The starting design was a 75-residue minibinder that rested its second helix and its C-terminal end against a rhodanese domain-containing protein from Prochlorococcus. Every structure here was computed rather than measured, as was every verdict on binding.

The target's sequence: MGNYPKTLNAFDLNEWFNSEDENPIIIDVREDSELEIACFSREFLHLPISKVSAEYVKTKISDLKDKKFVVLCHAGIRSYNFGQWALENNLVNEIWNLEEGIDGWSQYIDQTIPRY

The starting binder's sequence: SSERLRRAAERVLEVLAGDPALRFNFKFLMKRYESPQRPRLSRRERAFIARALAAARAGTLDRDRLARELRAVFQ

Modelled complex:
Amino acid sequence: MGNYPKTLNAFDLNEWFNSEDENPIIIDVREDSELEIACFSREFLHLPISKVSAEYVKTKISDLKDKKFVVLCHAGIRSYNFGQWALENNLVNEIWNLEEGIDGWSQYIDQTIPRY
Amino acid sequence: SSERLRRAAERVLEVLAGDPALRFNFKFLMKRYESPQRPRLSRRERAFIARALAAARAGTLDRDRLARELRAVFQ
Repeated sequence: MGNYPKTLNAFDLNEWFNSEDENPIIIDVREDSELEIACFSREFLHLPISKVSAEYVKTKISDLKDKKFVVLCHAGIRSYNFGQWALENNLVNEIWNLEEGIDGWSQYIDQTIPRY
Repeated sequence: SSERLRRAAERVLEVLAGDPALRFNFKFLMKRYESPQRPRLSRRERAFIARALAAARAGTLDRDRLARELRAVFQ
């Protein structure tokens, strides 16, 4: 049995932000050069995959393990792998992959973000 | 998952030495491909895996081509 992140799309995430529920913690796993092109609308933790290790990620989120996370990349492929890895390493209890990534978010929710 | 598949995947990882992001993403792509519970694999991911494993078995992996293809897949 494998550990896989849950999945939500941009409309689901926007509804979450607009709900009375506690906001998820956003993780962006894109590399630095991509952030210079397009930056997410809300506050986020930048954890580029090139720097990912259990020790490194623990320094950033160990006191947040009980929170709900949404992880994103450009189109949702890299971030899905991160989510699976984070669950397998017991770094998070609940993590969601943003389907279509920041590209979907830019297209449907916040058109001020450039698509690339 | 067959031992032949694992050996082919290990050859890909060896060729990707020095690129930790690509190695990370390839490892988890292969985990989903090998999983009986069901991979969520795009058409691009499936095509890439088929080509990469065939090249690994044939001994024709090229690092620059592999990296280029992986970057196109790992969006």

On binder helix 2, A21 lay against target I49 and S50, while F24 nestled among target I49, V52, N81, F82 and W85. Binder F28 covered target N81, Q84 and W85. Binder N25 and R32 hydrogen-bonded to target N81, and K31 formed a salt bridge with target E88. At the chain's end, binder F74 and Q75 met target H74, A75, I77 and R78. Each variant was built on the best design so far, which I'll call the reference, and compared with it.

Introducing K31Y, E45V and F74M into the binder left its predicted affinity about the same. Y31 gave up the salt bridge, V45 still only grazed target I77, and M74 packed against target I77 and R78 without the old backbone hydrogen bond. The effects may have been small or may have cancelled, and the reference stayed.

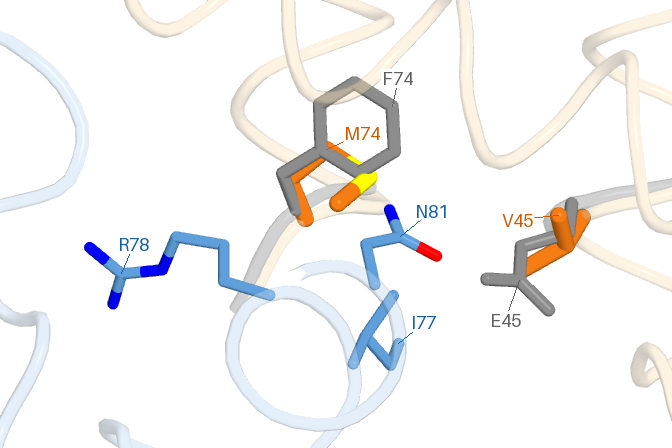
Binder F74M and E45V, with old side chains gray, new ones orange, and target I77, R78 and N81 blue. In every panel, a dashed line is a polar contact in that particular model; a bond that most other predictions lack is treated as absent in the text.

The F28R, Q37I, R40M variant was one to drop, predicted to bind far worse. Binder F28 had covered target W85, Q37 had reached the target's N-terminus, and R40 had brushed target Y80. No reliable placement emerged, so I can't say which loss mattered.

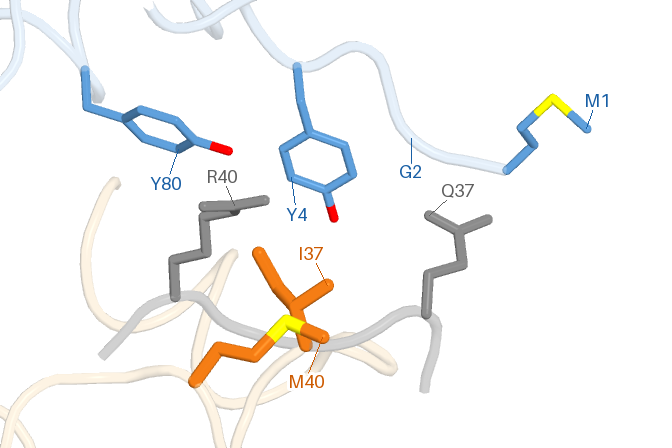
Binder R40M and Q37I on the reference pose, with target M1, G2, Y4 and Y80.

Honestly, the F24H, L29V, R32L mutant looked like a long step backward in the prediction, with no dependable pose. Histidine is more polar than phenylalanine, probably a poor match for the greasy patch around target I49 and F82. Leucine also could not reproduce R32's hydrogen bond to target N81.

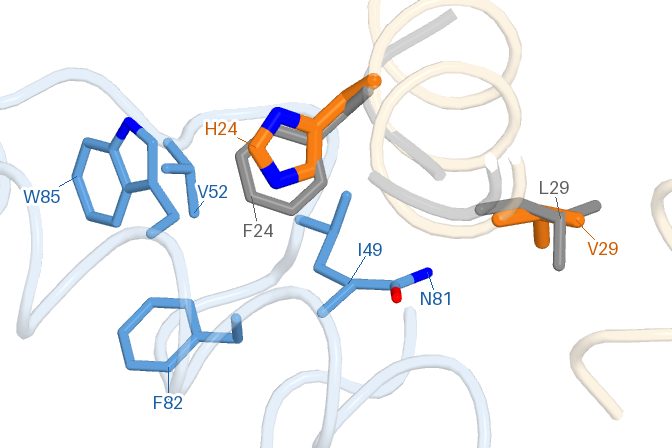
Binder F24H and L29V on the reference pose, with target I49, F82 and W85.

The F24L, Y33F and R40Y changes badly hurt predicted binding and left the placement uncertain. Binder Y33 and R40 had made little or no contact, so suspicion fell on F24L. Perhaps target F82 and W85 needed a flat ring as well as a hydrophobic neighbor.

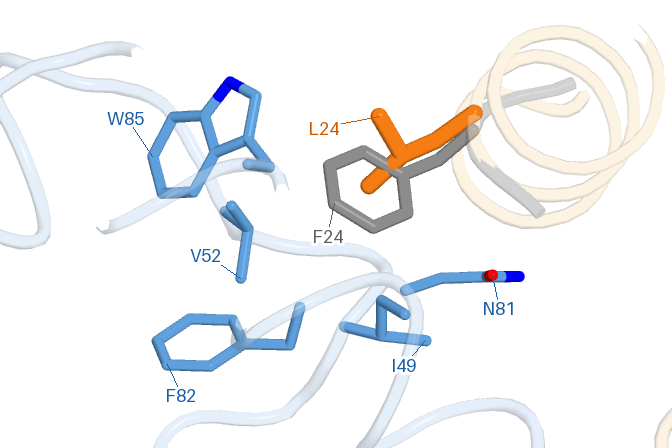
Binder F24L with target I49, V52, F82 and W85.

According to the prediction, the F28L, S35K, Q75I variant bound far worse than the reference. It found no clear seat. Leucine removed the ring beside target W85, and isoleucine could not make Q75's side-chain hydrogen bond to target H74; either might have contributed.

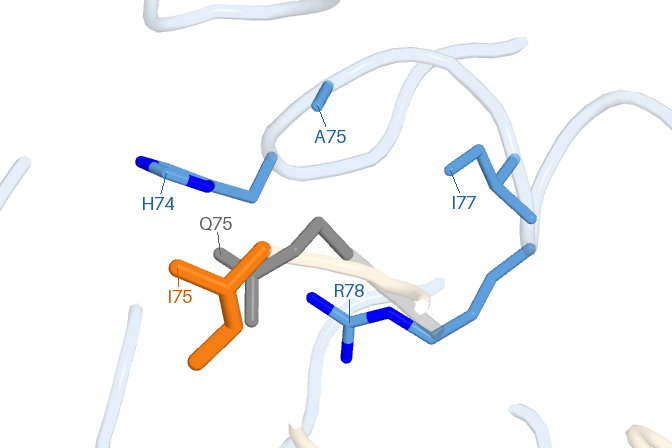
Binder Q75I on the reference pose, with target H74, A75 and R78.

Introducing F24I, F28L and Q37H sharply lowered the computed affinity. Both binder rings that had touched target W85 became smaller aliphatic groups, plausibly leaving too little packing to settle the helix anywhere.

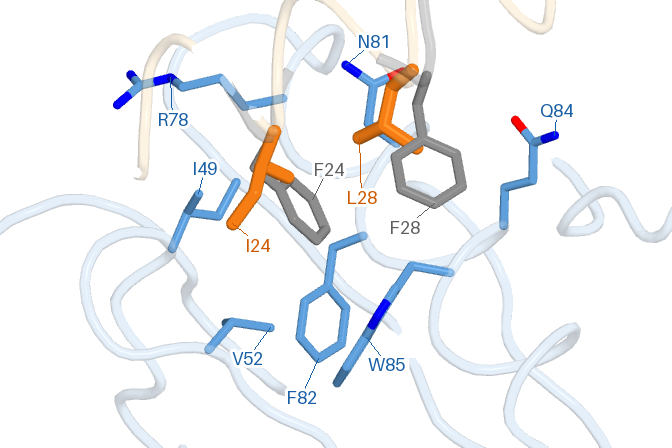
Binder F24I and F28L on the reference pose, with target N81, F82 and W85.

The F24S, K31R, R32S variant was a drop, with far weaker modelled binding and no trustworthy pose. K31R preserved the charge that had faced target E88, so the likelier culprits were the serines, too short to replace F24's packing or R32's reach to target Y80 and N81.

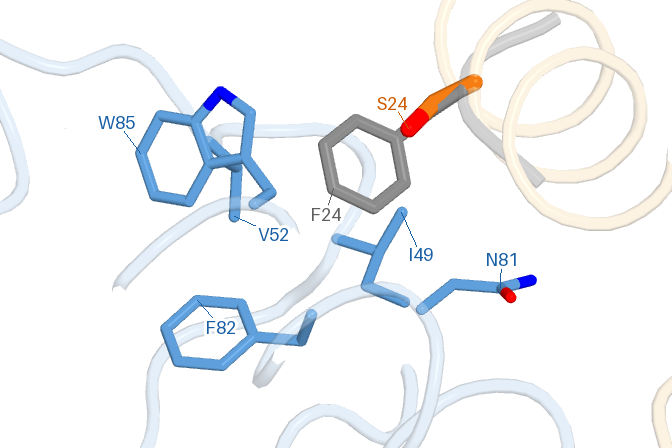
Binder F24S on the reference pose, with target I49, F82 and W85.

Frankly, the A21I, F24G, S35A mutant looked like a major setback in the computation, which could not place it securely. Glycine removed the F24 ring and tends to loosen helices, while isoleucine may have crowded target I49 and S50, where alanine had fitted.

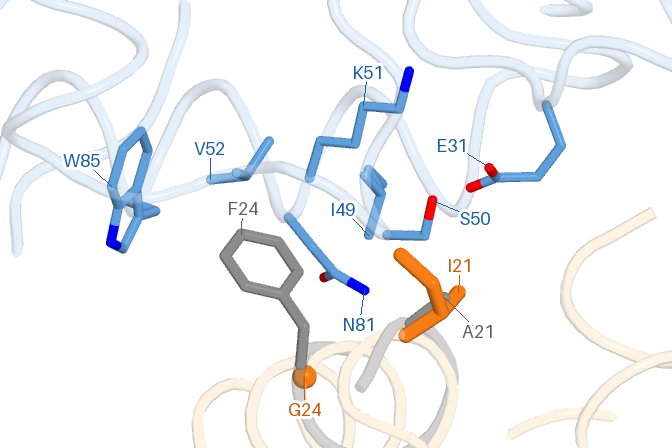
Binder F24G and A21I on the reference pose, with target I49, S50 and W85.

The N25W, R32Y and Q37S changes severely hurt expected binding. Both binder side chains that had hydrogen-bonded to target N81 became bulky aromatics. That probably disrupted the polar center of the interface, although no convincing complex remained to inspect.

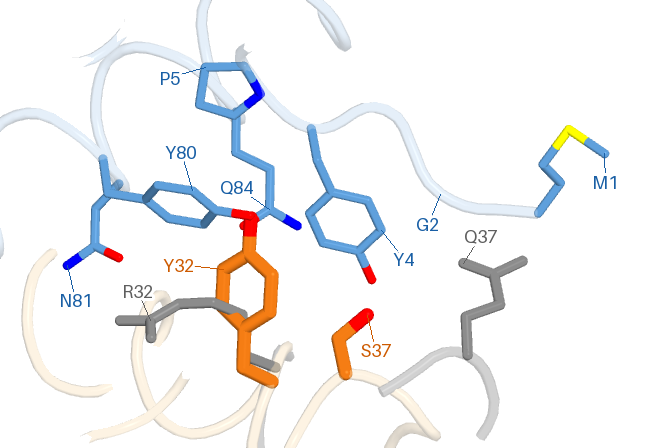
Binder R32Y and Q37S on the reference pose, with target G2, Y80 and N81.

By the prediction, the N25T, F28S, Q75L variant bound far worse than the reference, its position unresolved. Threonine may have fallen short of target N81, serine offered little surface to target W85, and leucine's side chain could not hydrogen-bond to target H74.

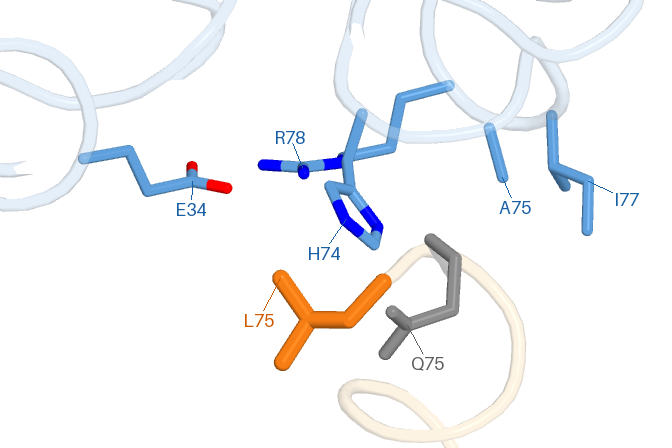
Binder Q75L on the reference pose, with target H74, A75 and R78.

Introducing N25T, R32M and Q75T greatly lowered predicted affinity. The binder kept its aromatic rings yet lost a well-defined pose, suggesting that the original hydrogen bonds to target N81 and H74 mattered too, at least collectively.

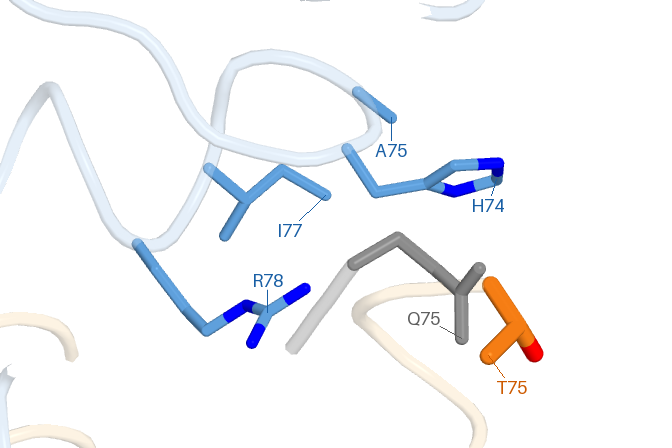
Binder Q75T on the reference pose, with target H74, A75 and R78.

The F28P, V73L, Q75R variant was a keeper, predicted to bind far better, and became the reference. P28 let go of target W85 but still packed against N81 and Q84, adding a backbone hydrogen bond to Q84. Binder R75 retained bonds to target H74 and A75, and L73, like valine, only skimmed target I77.

Elsewhere, binder R32 gained contact with target Y4 and a hydrogen bond to Q84, binder R40 settled onto target Y80, and F24 lost touch with target N81. Proline can bend a helix, so it may have repositioned its neighbors, but no single mutation could claim the gain.

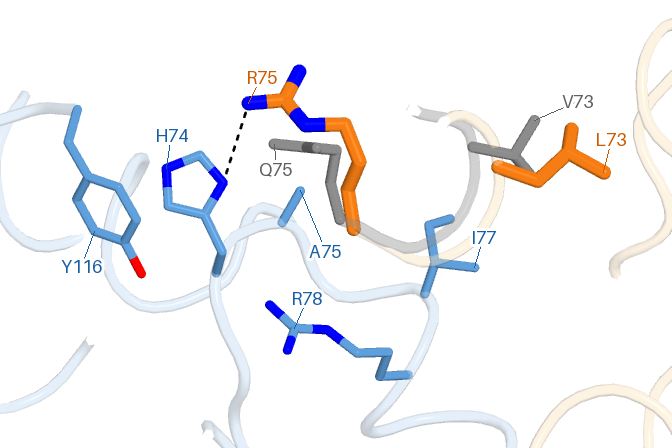
Binder Q75R and V73L with target H74, A75, I77 and Y116.

Honestly, the F74I mutant looked like an improvement in predicted binding, and it was carried forward. In the reference, F74 had packed and made a backbone hydrogen bond with target R78. I74 lacked that bond but lay against both target I77 and R78, suggesting that a compact, branched side chain fitted better.

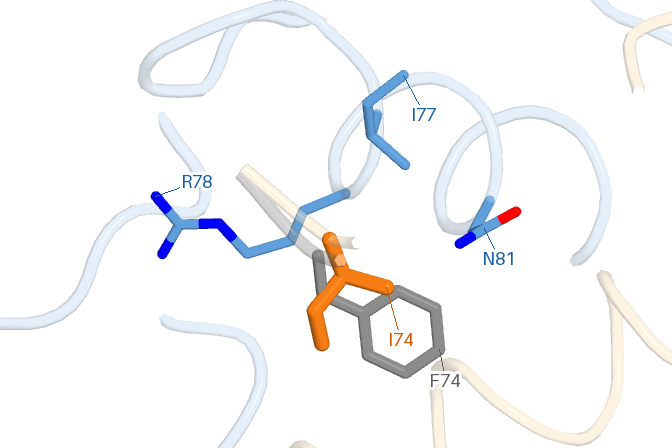
Binder F74I with target I77, R78 and N81.

The P28N, E45I and D64E changes hurt computed binding badly. N28 kept target N81 but lost Q84, I45 drifted off target I77, and position 64 remained out of contact. Although binder A21 gained target I49, R32 left target Y4 and R40 left target Y80, so that edge of the interface seemed to loosen.

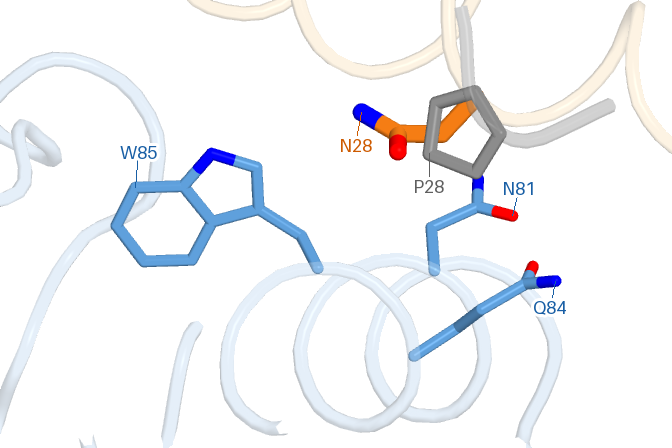
Binder P28N with target N81, Q84 and W85.

According to the prediction, the L29Q, R32I, P39L variant bound far worse than the reference, with no credible placement. R32 had been lying against target Y4, Y80 and Q84 and hydrogen-bonding to N81 and Q84, a job that short, nonpolar isoleucine could hardly do. Replacing P39, which also leaned on target Y4, may have added to the damage.

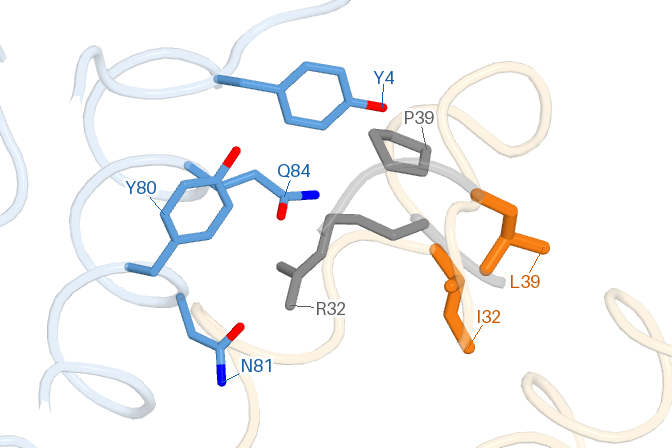
Binder R32I and P39L on the reference pose, with target Y4, Y80, N81 and Q84.

Introducing E45I alone steeply lowered predicted affinity and left the pose in doubt. The glutamate, on binder helix 3, had merely grazed target I77, so the contacts did not explain this result.

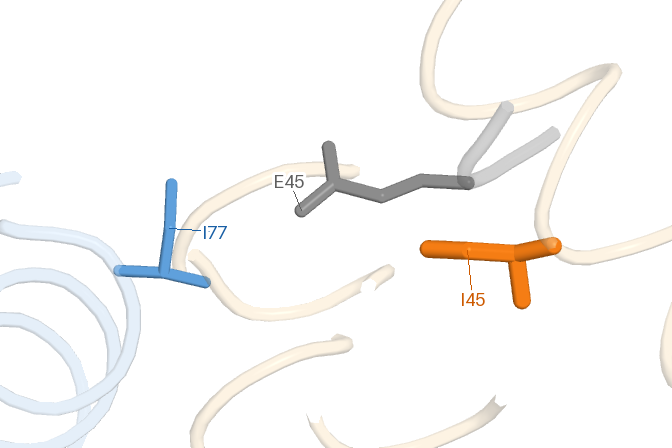
Binder E45I on the reference pose, with target I77.

The P28N, E45I, L73V variant was a keeper, with better predicted binding, and became the reference. N28 preserved proline's packing with target N81 and backbone bond to Q84, and its amide added a hydrogen bond to Q84. I45 now rested on target I77, which V73 only brushed. Binder A21 and F24 regained target I49 and N81, respectively, and R75 bonded to the backbone of target Y116.

Notice that E45I had fared badly whenever binder position 73 was leucine, even alongside P28N. Perhaps the smaller valine left room for isoleucine near target I77, though D64E clouded the closest comparison.

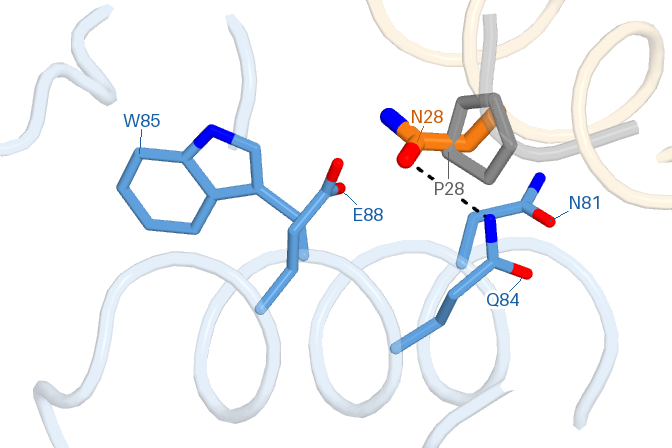
Binder P28N with target N81, Q84, W85 and E88.

That variant was the best overall. It differed from the start by F28N, E45I, F74I and Q75R, and was predicted to bind far better, with a confidently modelled interface.

Its sequence: SSERLRRAAERVLEVLAGDPALRFNFKNLMKRYESPQRPRLSRRIRAFIARALAAARAGTLDRDRLARELRAVIR

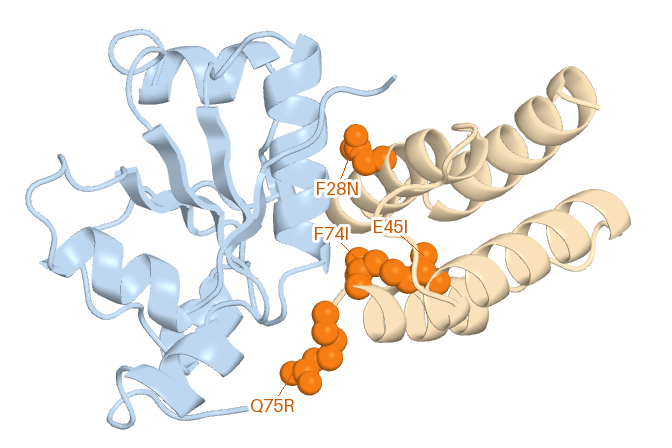
The final complex, with the target pale blue, the binder pale orange, and side chains that differ from the start as orange spheres.

So what did this target want? The predictions favored phenylalanine at binder position 24, against target I49, V52, F82 and W85, with small A21 nearby. They favored hydrogen-bonding side chains, binder N25, N28 and the long R32, around target N81 and Q84; position 28 needed no ring, and proline also served. Near target I77 and R78, they favored branched hydrophobic I74, followed by a long, polar R75 reaching the target's backbone. The K31 salt bridge looked negotiable.

They argued against pairing binder I45 with L73 rather than V73. They also disfavored replacing F24, N25 or R32, or putting a short or nonpolar residue at 75, though those warnings all came from mutations made in combination.